The target is a serine hydrolase domain-containing protein from Eurotiomycetes.

Target sequence: MTILCLHGGFGSAKSFEIQLDPLTSVYQSLYPEISFHYIDGGHRSDAPPESQGYFGPPPHYRFLEHDGIERSDDIMHRIRQLPRGATAEDTMRVLMNEHAMMSAACVREALDRLFRILDENPEIDGVLGFSEGATVASTLLLEEERLVRETGRRRRLQYGVFLAGWSPLRIVGDRVKGCVADECEDIIEVPTCHIIGANDPYVDGTMALYGMCDPDTAIMFDHGKGHTIPRDVATMKEAAEGIEQTRRRGIAAADA

Starting minibinder: MEVTFAFDARADSPDAAERFGRRLFRTVERLVEYGLSNGREVTVIIEYSPEAQKLYATIIFRG

All structures and binding changes here come from computational modelling, and none has been measured.

## Mutant 1: R30L

R30 sits in the binder's helix, with unknown partners because the starting design has no reliable docked position. R30L is flagged as lowering predicted affinity. The mutant can't be placed reliably either, so it is only a guess that leucine misses arginine's reach or hydrogen bonding.

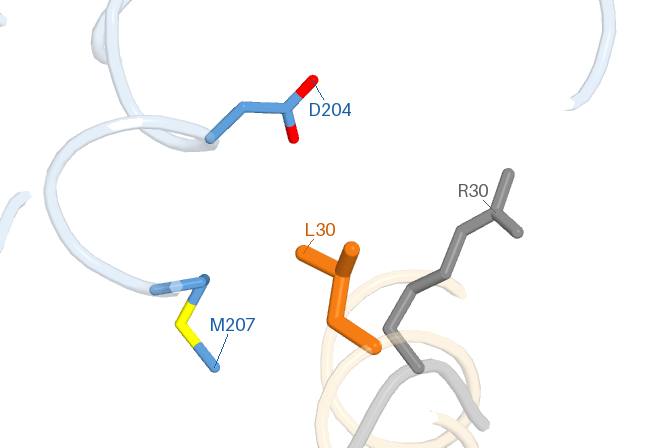
R30L near target D204 and M207, with the old binder laid onto the new pose, the old side chain gray, the new one orange and target residues blue. The close-ups each come from a single predicted structure, whose polar contacts are dashed; the text follows the consensus of the predictions, so the two can differ.

## Mutant 2: R30W

With tryptophan in place of the same arginine, the binder is predicted to underperform the starting design. Its docking stays uncertain, but both aliphatic and aromatic replacements lose, suggesting that hydrophobic bulk doesn't suit this position.

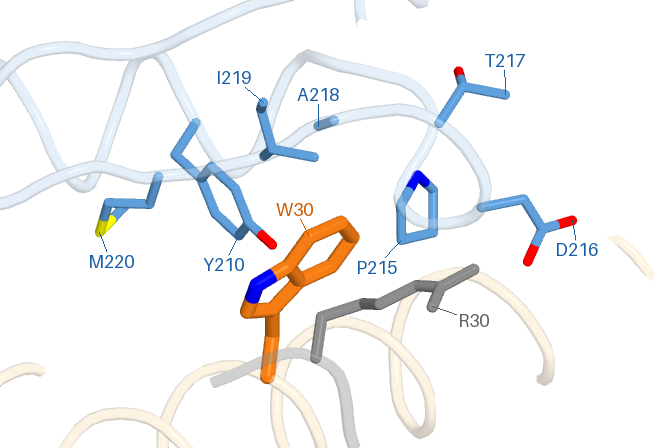
R30W beside target Y210 and the stretch from P215 to M220.

## Mutant 3: A6Y

A6 is a small residue on the binder's first strand. Following A6Y, predicted affinity decreases relative to the start. There are no dependable contacts to explain why the ring is unwelcome.

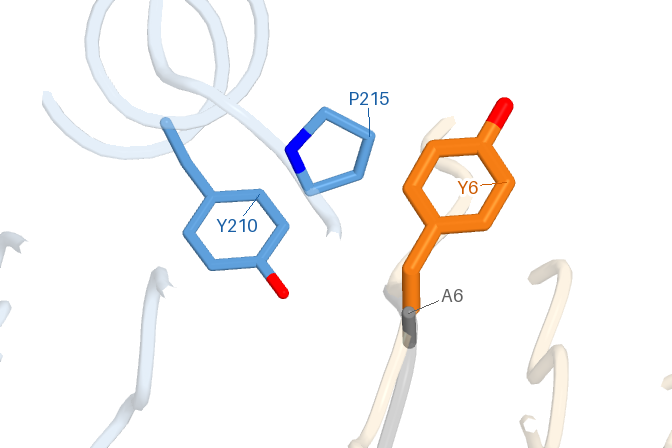
A6Y near target Y210 and P215, with the old binder overlaid on the new pose.

## Mutant 4: T4F

T4F swaps a small polar side chain on that strand for an aromatic one. Checked in silico, it looks like a downgrade. The binding mode is unresolved, and so is the cause.

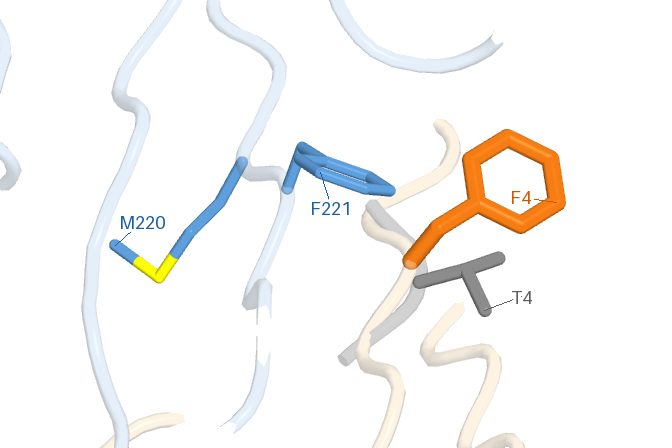
T4F near target M220 and F221, with the old binder overlaid on the new pose.

## Mutant 5: R26W

R26 lies a helical turn from the binder's R30. After R26W, predicted affinity is lower. Either lost charge or added bulk could be responsible, and the docking is too uncertain to say which.

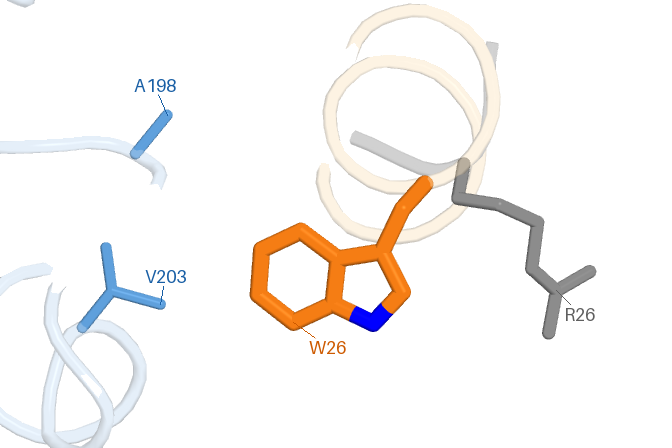
R26W near target A198 and V203, with the old binder overlaid on the new pose.

## Mutant 6: R26M

R26M puts a flexible, uncharged chain at the same position. Against the starting design, it ranks lower in the predictions, again without settled docking. Since methionine and tryptophan both lose, the missing arginine seems a likelier cause than ring bulk.

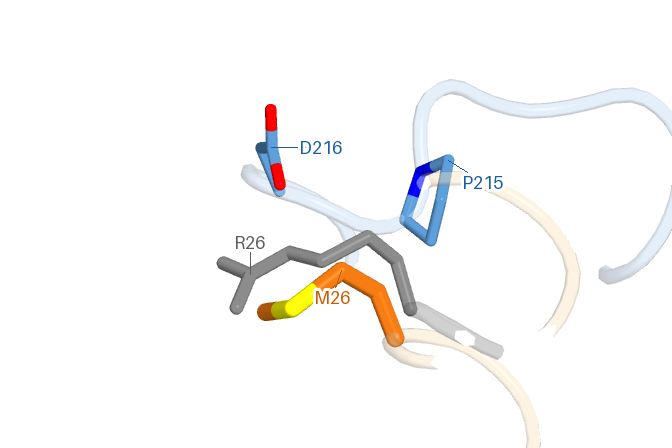
R26M beside target P215 and D216.

## Mutant 7: K54S

K54S removes a long, positive side chain from the binder's third strand. The computed affinity goes down. Charge may matter here, though neither complex is modelled well enough to show it.

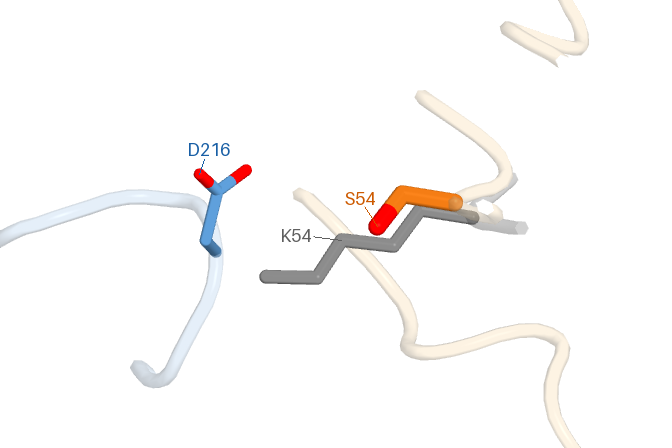
K54S near target D216, with the old binder overlaid on the new pose.

## Mutant 8: G21L and R40Y

G21L adds a side chain to the binder's helix, and R40Y makes a loop residue aromatic. With both in place, the binder is predicted to roughly match the start, which remains the best design so far. Placement is still uncertain, and the substitutions could be individually neutral or cancel out.

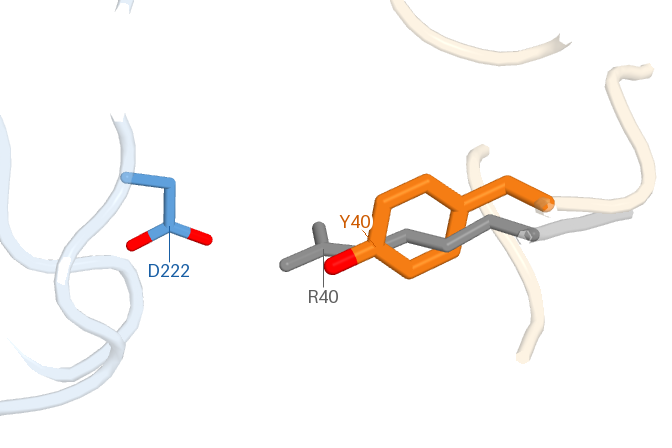
R40Y beside target D222.

## Mutant 9: R23E

R23E reverses a charge on the binder's helix. Modelled affinity decreases compared with the start. That would fit a helix facing acidic residues, but there are no trustworthy contacts to confirm it.

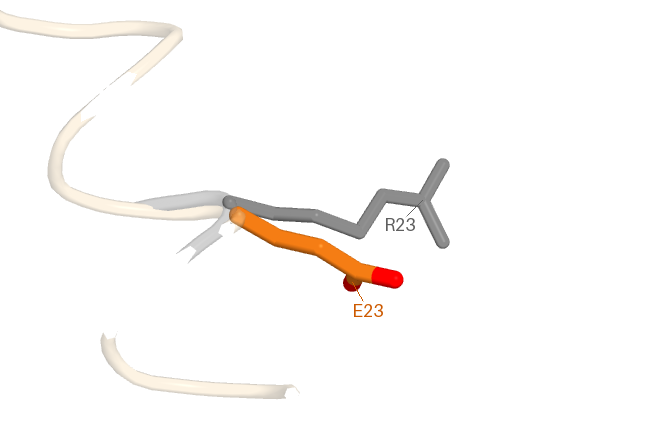
R23E with the old binder overlaid on the new pose and no target residue near enough to draw.

## Mutant 10: N38R and F61W

N38 is on the binder's helix and F61 on its third strand, neither with known partners. In silico, N38R plus F61W looks like a large upgrade, and this becomes the best design so far.

The binder now docks convincingly. R38 forms a salt bridge with the target's E238, while W61 rests against the target's M220. A charge pair and a broader ring against methionine plausibly help fix the orientation, but the credit can't be divided between them.

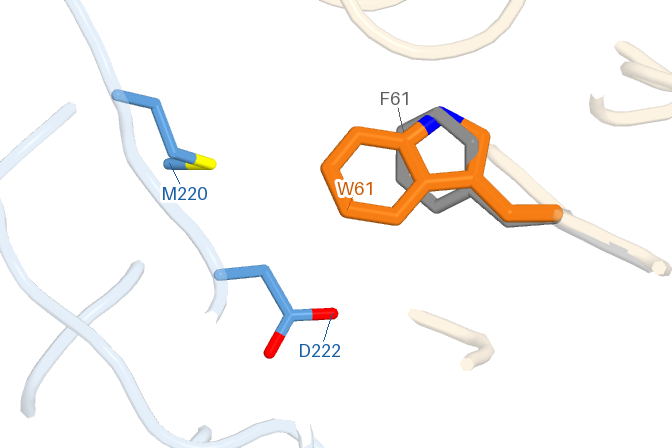
F61W beside target M220 and D222.

## Mutant 11: V3M

V3, on the binder's first strand, touches the target's helical M207. After V3M, expected affinity is lower than for mutant 10. Methionine touches the same partner, so the contacts don't explain the drop. One possibility is that β-branched valine supports the strand better.

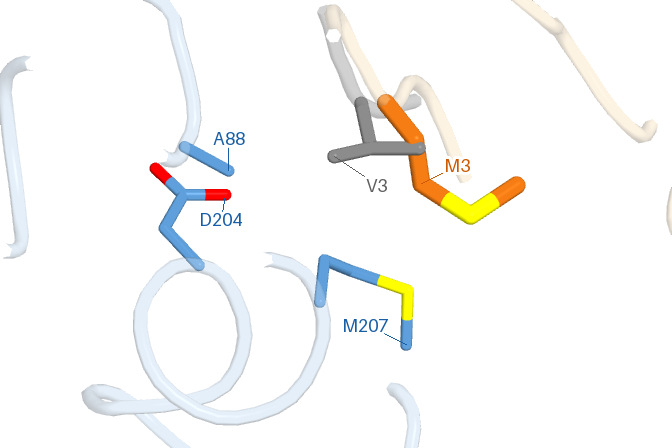
V3M among target A88, D204 and M207.

## Mutant 12: R30S

In the best design so far, R30 lies against the target's P215 and hydrogen bonds to its backbone, despite the target's positive R249 nearby. R30S falls far below that design in the predictions.

The binder no longer has a well-defined position. Serine is probably too short to reach that backbone. Leucine and tryptophan, tried on the starting design, also lack arginine's long chain tipped with several hydrogen bond donors.

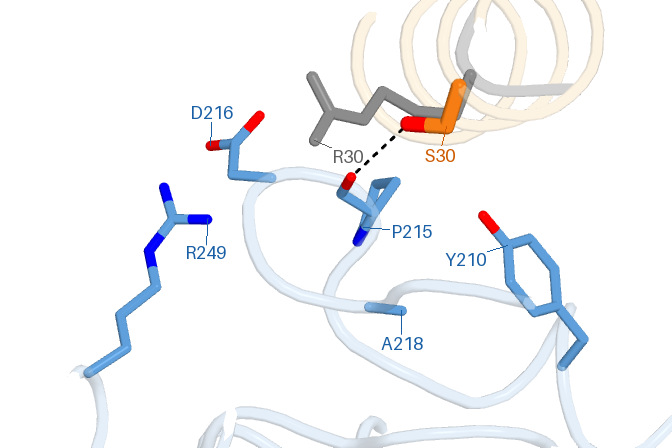
R30S among target Y210, P215, D216, A218 and R249.

## Mutant 13: Y34R

The binder's helical Y34 lies along the target strand at M220, F221 and D222, hydrogen bonding to the D222 backbone. Y34R is flagged for a steep fall in predicted affinity.

The docking becomes unreliable. Arginine near an aspartate sounds attractive, but this patch seems to need tyrosine's combination of a flat ring and a well-placed hydroxyl.

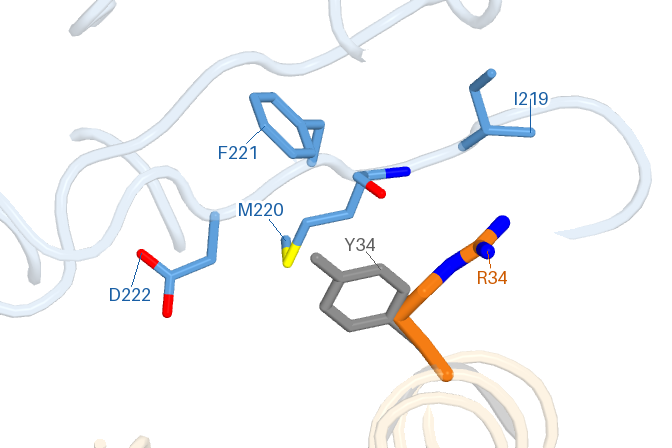
Y34R beside target I219 through D222, with the mutant laid onto the earlier design's pose.

## Mutant 14: F5Y and K54Y

On the binder's strands, F5 contacts target M207, and K54 pairs with target D182 while sitting near the target's positive R93. With F5Y and K54Y in place, the binder is predicted to badly underperform the best design so far.

No dependable docking remains. F5Y may push a hydroxyl into a nonpolar contact, and K54Y gives up a salt bridge. The earlier K54S result fits a role for lysine, but either substitution could drive this loss.

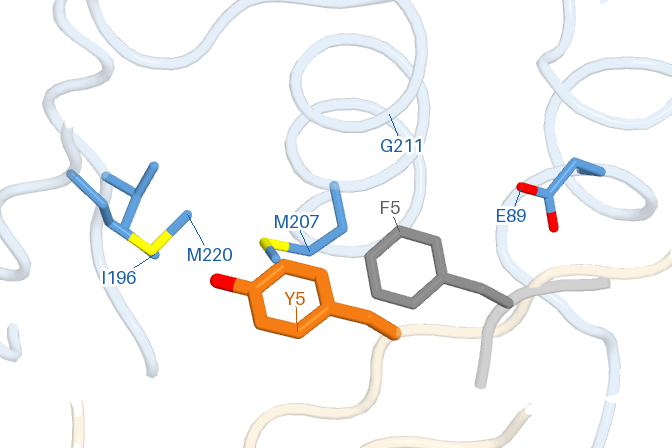
F5Y among target E89, I196, M207, G211 and M220, with the mutant laid onto the earlier design's pose.

## Mutant 15: R40Y

The binder's loop residue R40 makes a salt bridge with target D222. Following R40Y, predicted affinity increases greatly over mutant 10, and the substitution is carried forward.

Y40 only grazes D222, which hardly explains the gain. Elsewhere, binder A6 gains contact with target T87 and a backbone-to-backbone hydrogen bond with target A88, and binder F7 meets target E89. Binder M1, V3 and T4 lose their respective contacts with target A198, M207 and T87.

Releasing the salt bridge may let the first strand settle more favorably. Mutant 8 showed no such gain, but it included G21L and lacked N38R and F61W, so context appears to matter.

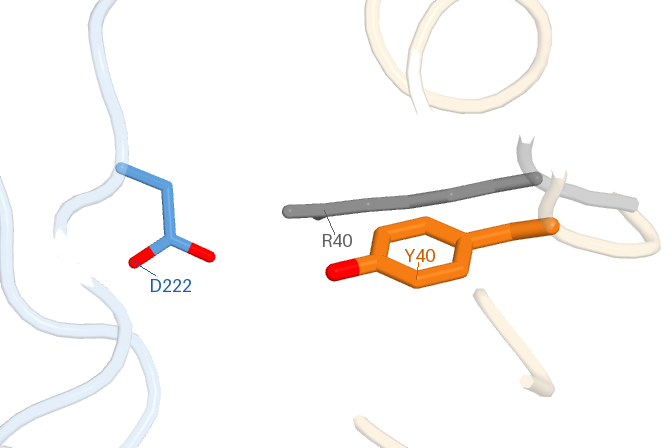
R40Y next to target D222.

## Mutant 16: D8S

D8, on the binder's first strand, touches target T87, E89 and D182, with a hydrogen bond to T87 and a backbone hydrogen bond to E89. It forms a salt bridge with target R93, but also sits near the target's acidic E89, D90 and D182. Checked computationally, D8S looks like an upgrade, giving a new best design so far.

S8 keeps the backbone bond to E89 and hydrogen bonds to D182. Binder F20 gains contact with target E183, and binder R38 regains its salt bridge with target E238. Taking a negative charge out of an acidic cluster probably outweighs losing the R93 pairing.

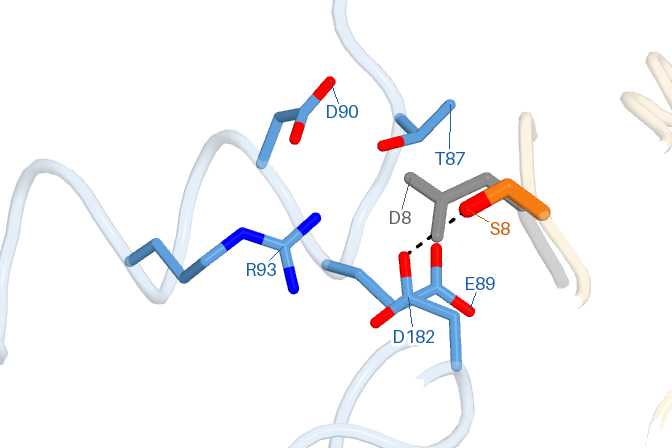
D8S among target T87, E89, D90, R93 and D182.

## Mutant 17: F20R and T27L

On the binder's helix, F20 covers the target loop from D182 to E185, and T27 touches target Y210. After F20R and T27L, predicted affinity is much lower, so neither is kept.

R20 forms a salt bridge with target E185 but loses the ring's broad packing, while L27 touches target Y210 and G211. Binder R23 shifts a hydrogen bond from the backbone of target A181 to that of G211, now resting against A181, and binder V3 leaves target A198. Lost aromatic coverage or crowding by leucine could each be responsible.

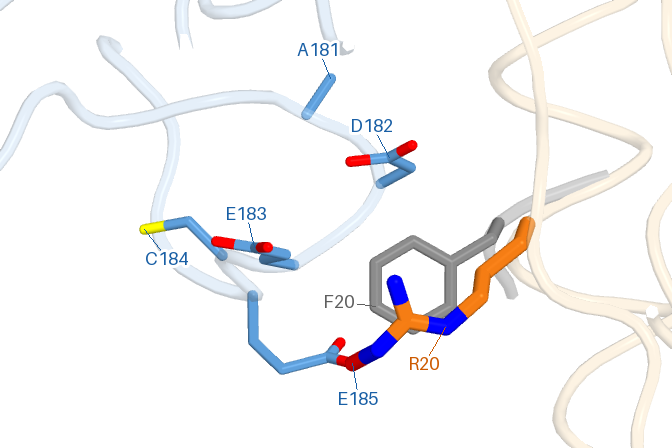
F20R beside the target loop from A181 to E185.

## What the predictions favor

The best design overall is mutant 16, carrying D8S, N38R, R40Y and F61W. It ranks far above the start and has a confidently predicted interface.

Final sequence: MEVTFAFSARADSPDAAERFGRRLFRTVERLVEYGLSRGYEVTVIIEYSPEAQKLYATIIWRG

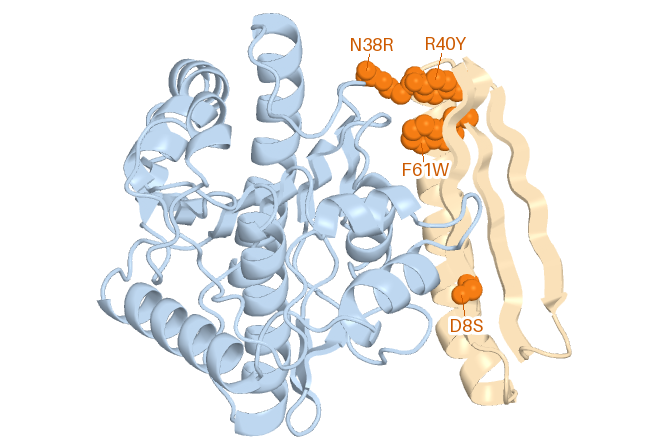
The final complex, with the target pale blue, the binder pale orange and side chains that differ from the start as orange spheres.

On the binder's helix, the predictions favor tyrosine at 34 along the target's M220 to D222 strand, and arginines at 23, 26 and 30. In the final model, R23 and R30 hydrogen bond to target backbone, and R26 pairs with target D216. F20 and T27 are best kept, though they were only changed together. R38 and W61 are likewise favored as a pair, although W61's contact with target M220 isn't evident in the final model.

On the binder's strands, F5 and F7 supply nonpolar rings against target M207, and K54 pairs with target D182. The predictions prefer valine at 3, alanine at 6 and neutral serine at 8, along with tyrosine at loop position 40 once R38 and W61 are present.

They disfavor acidic side chains at binder positions 8 and 23, uncharged replacements for R26 or R30, and trading an interface ring for a charge just because a target acid lies nearby.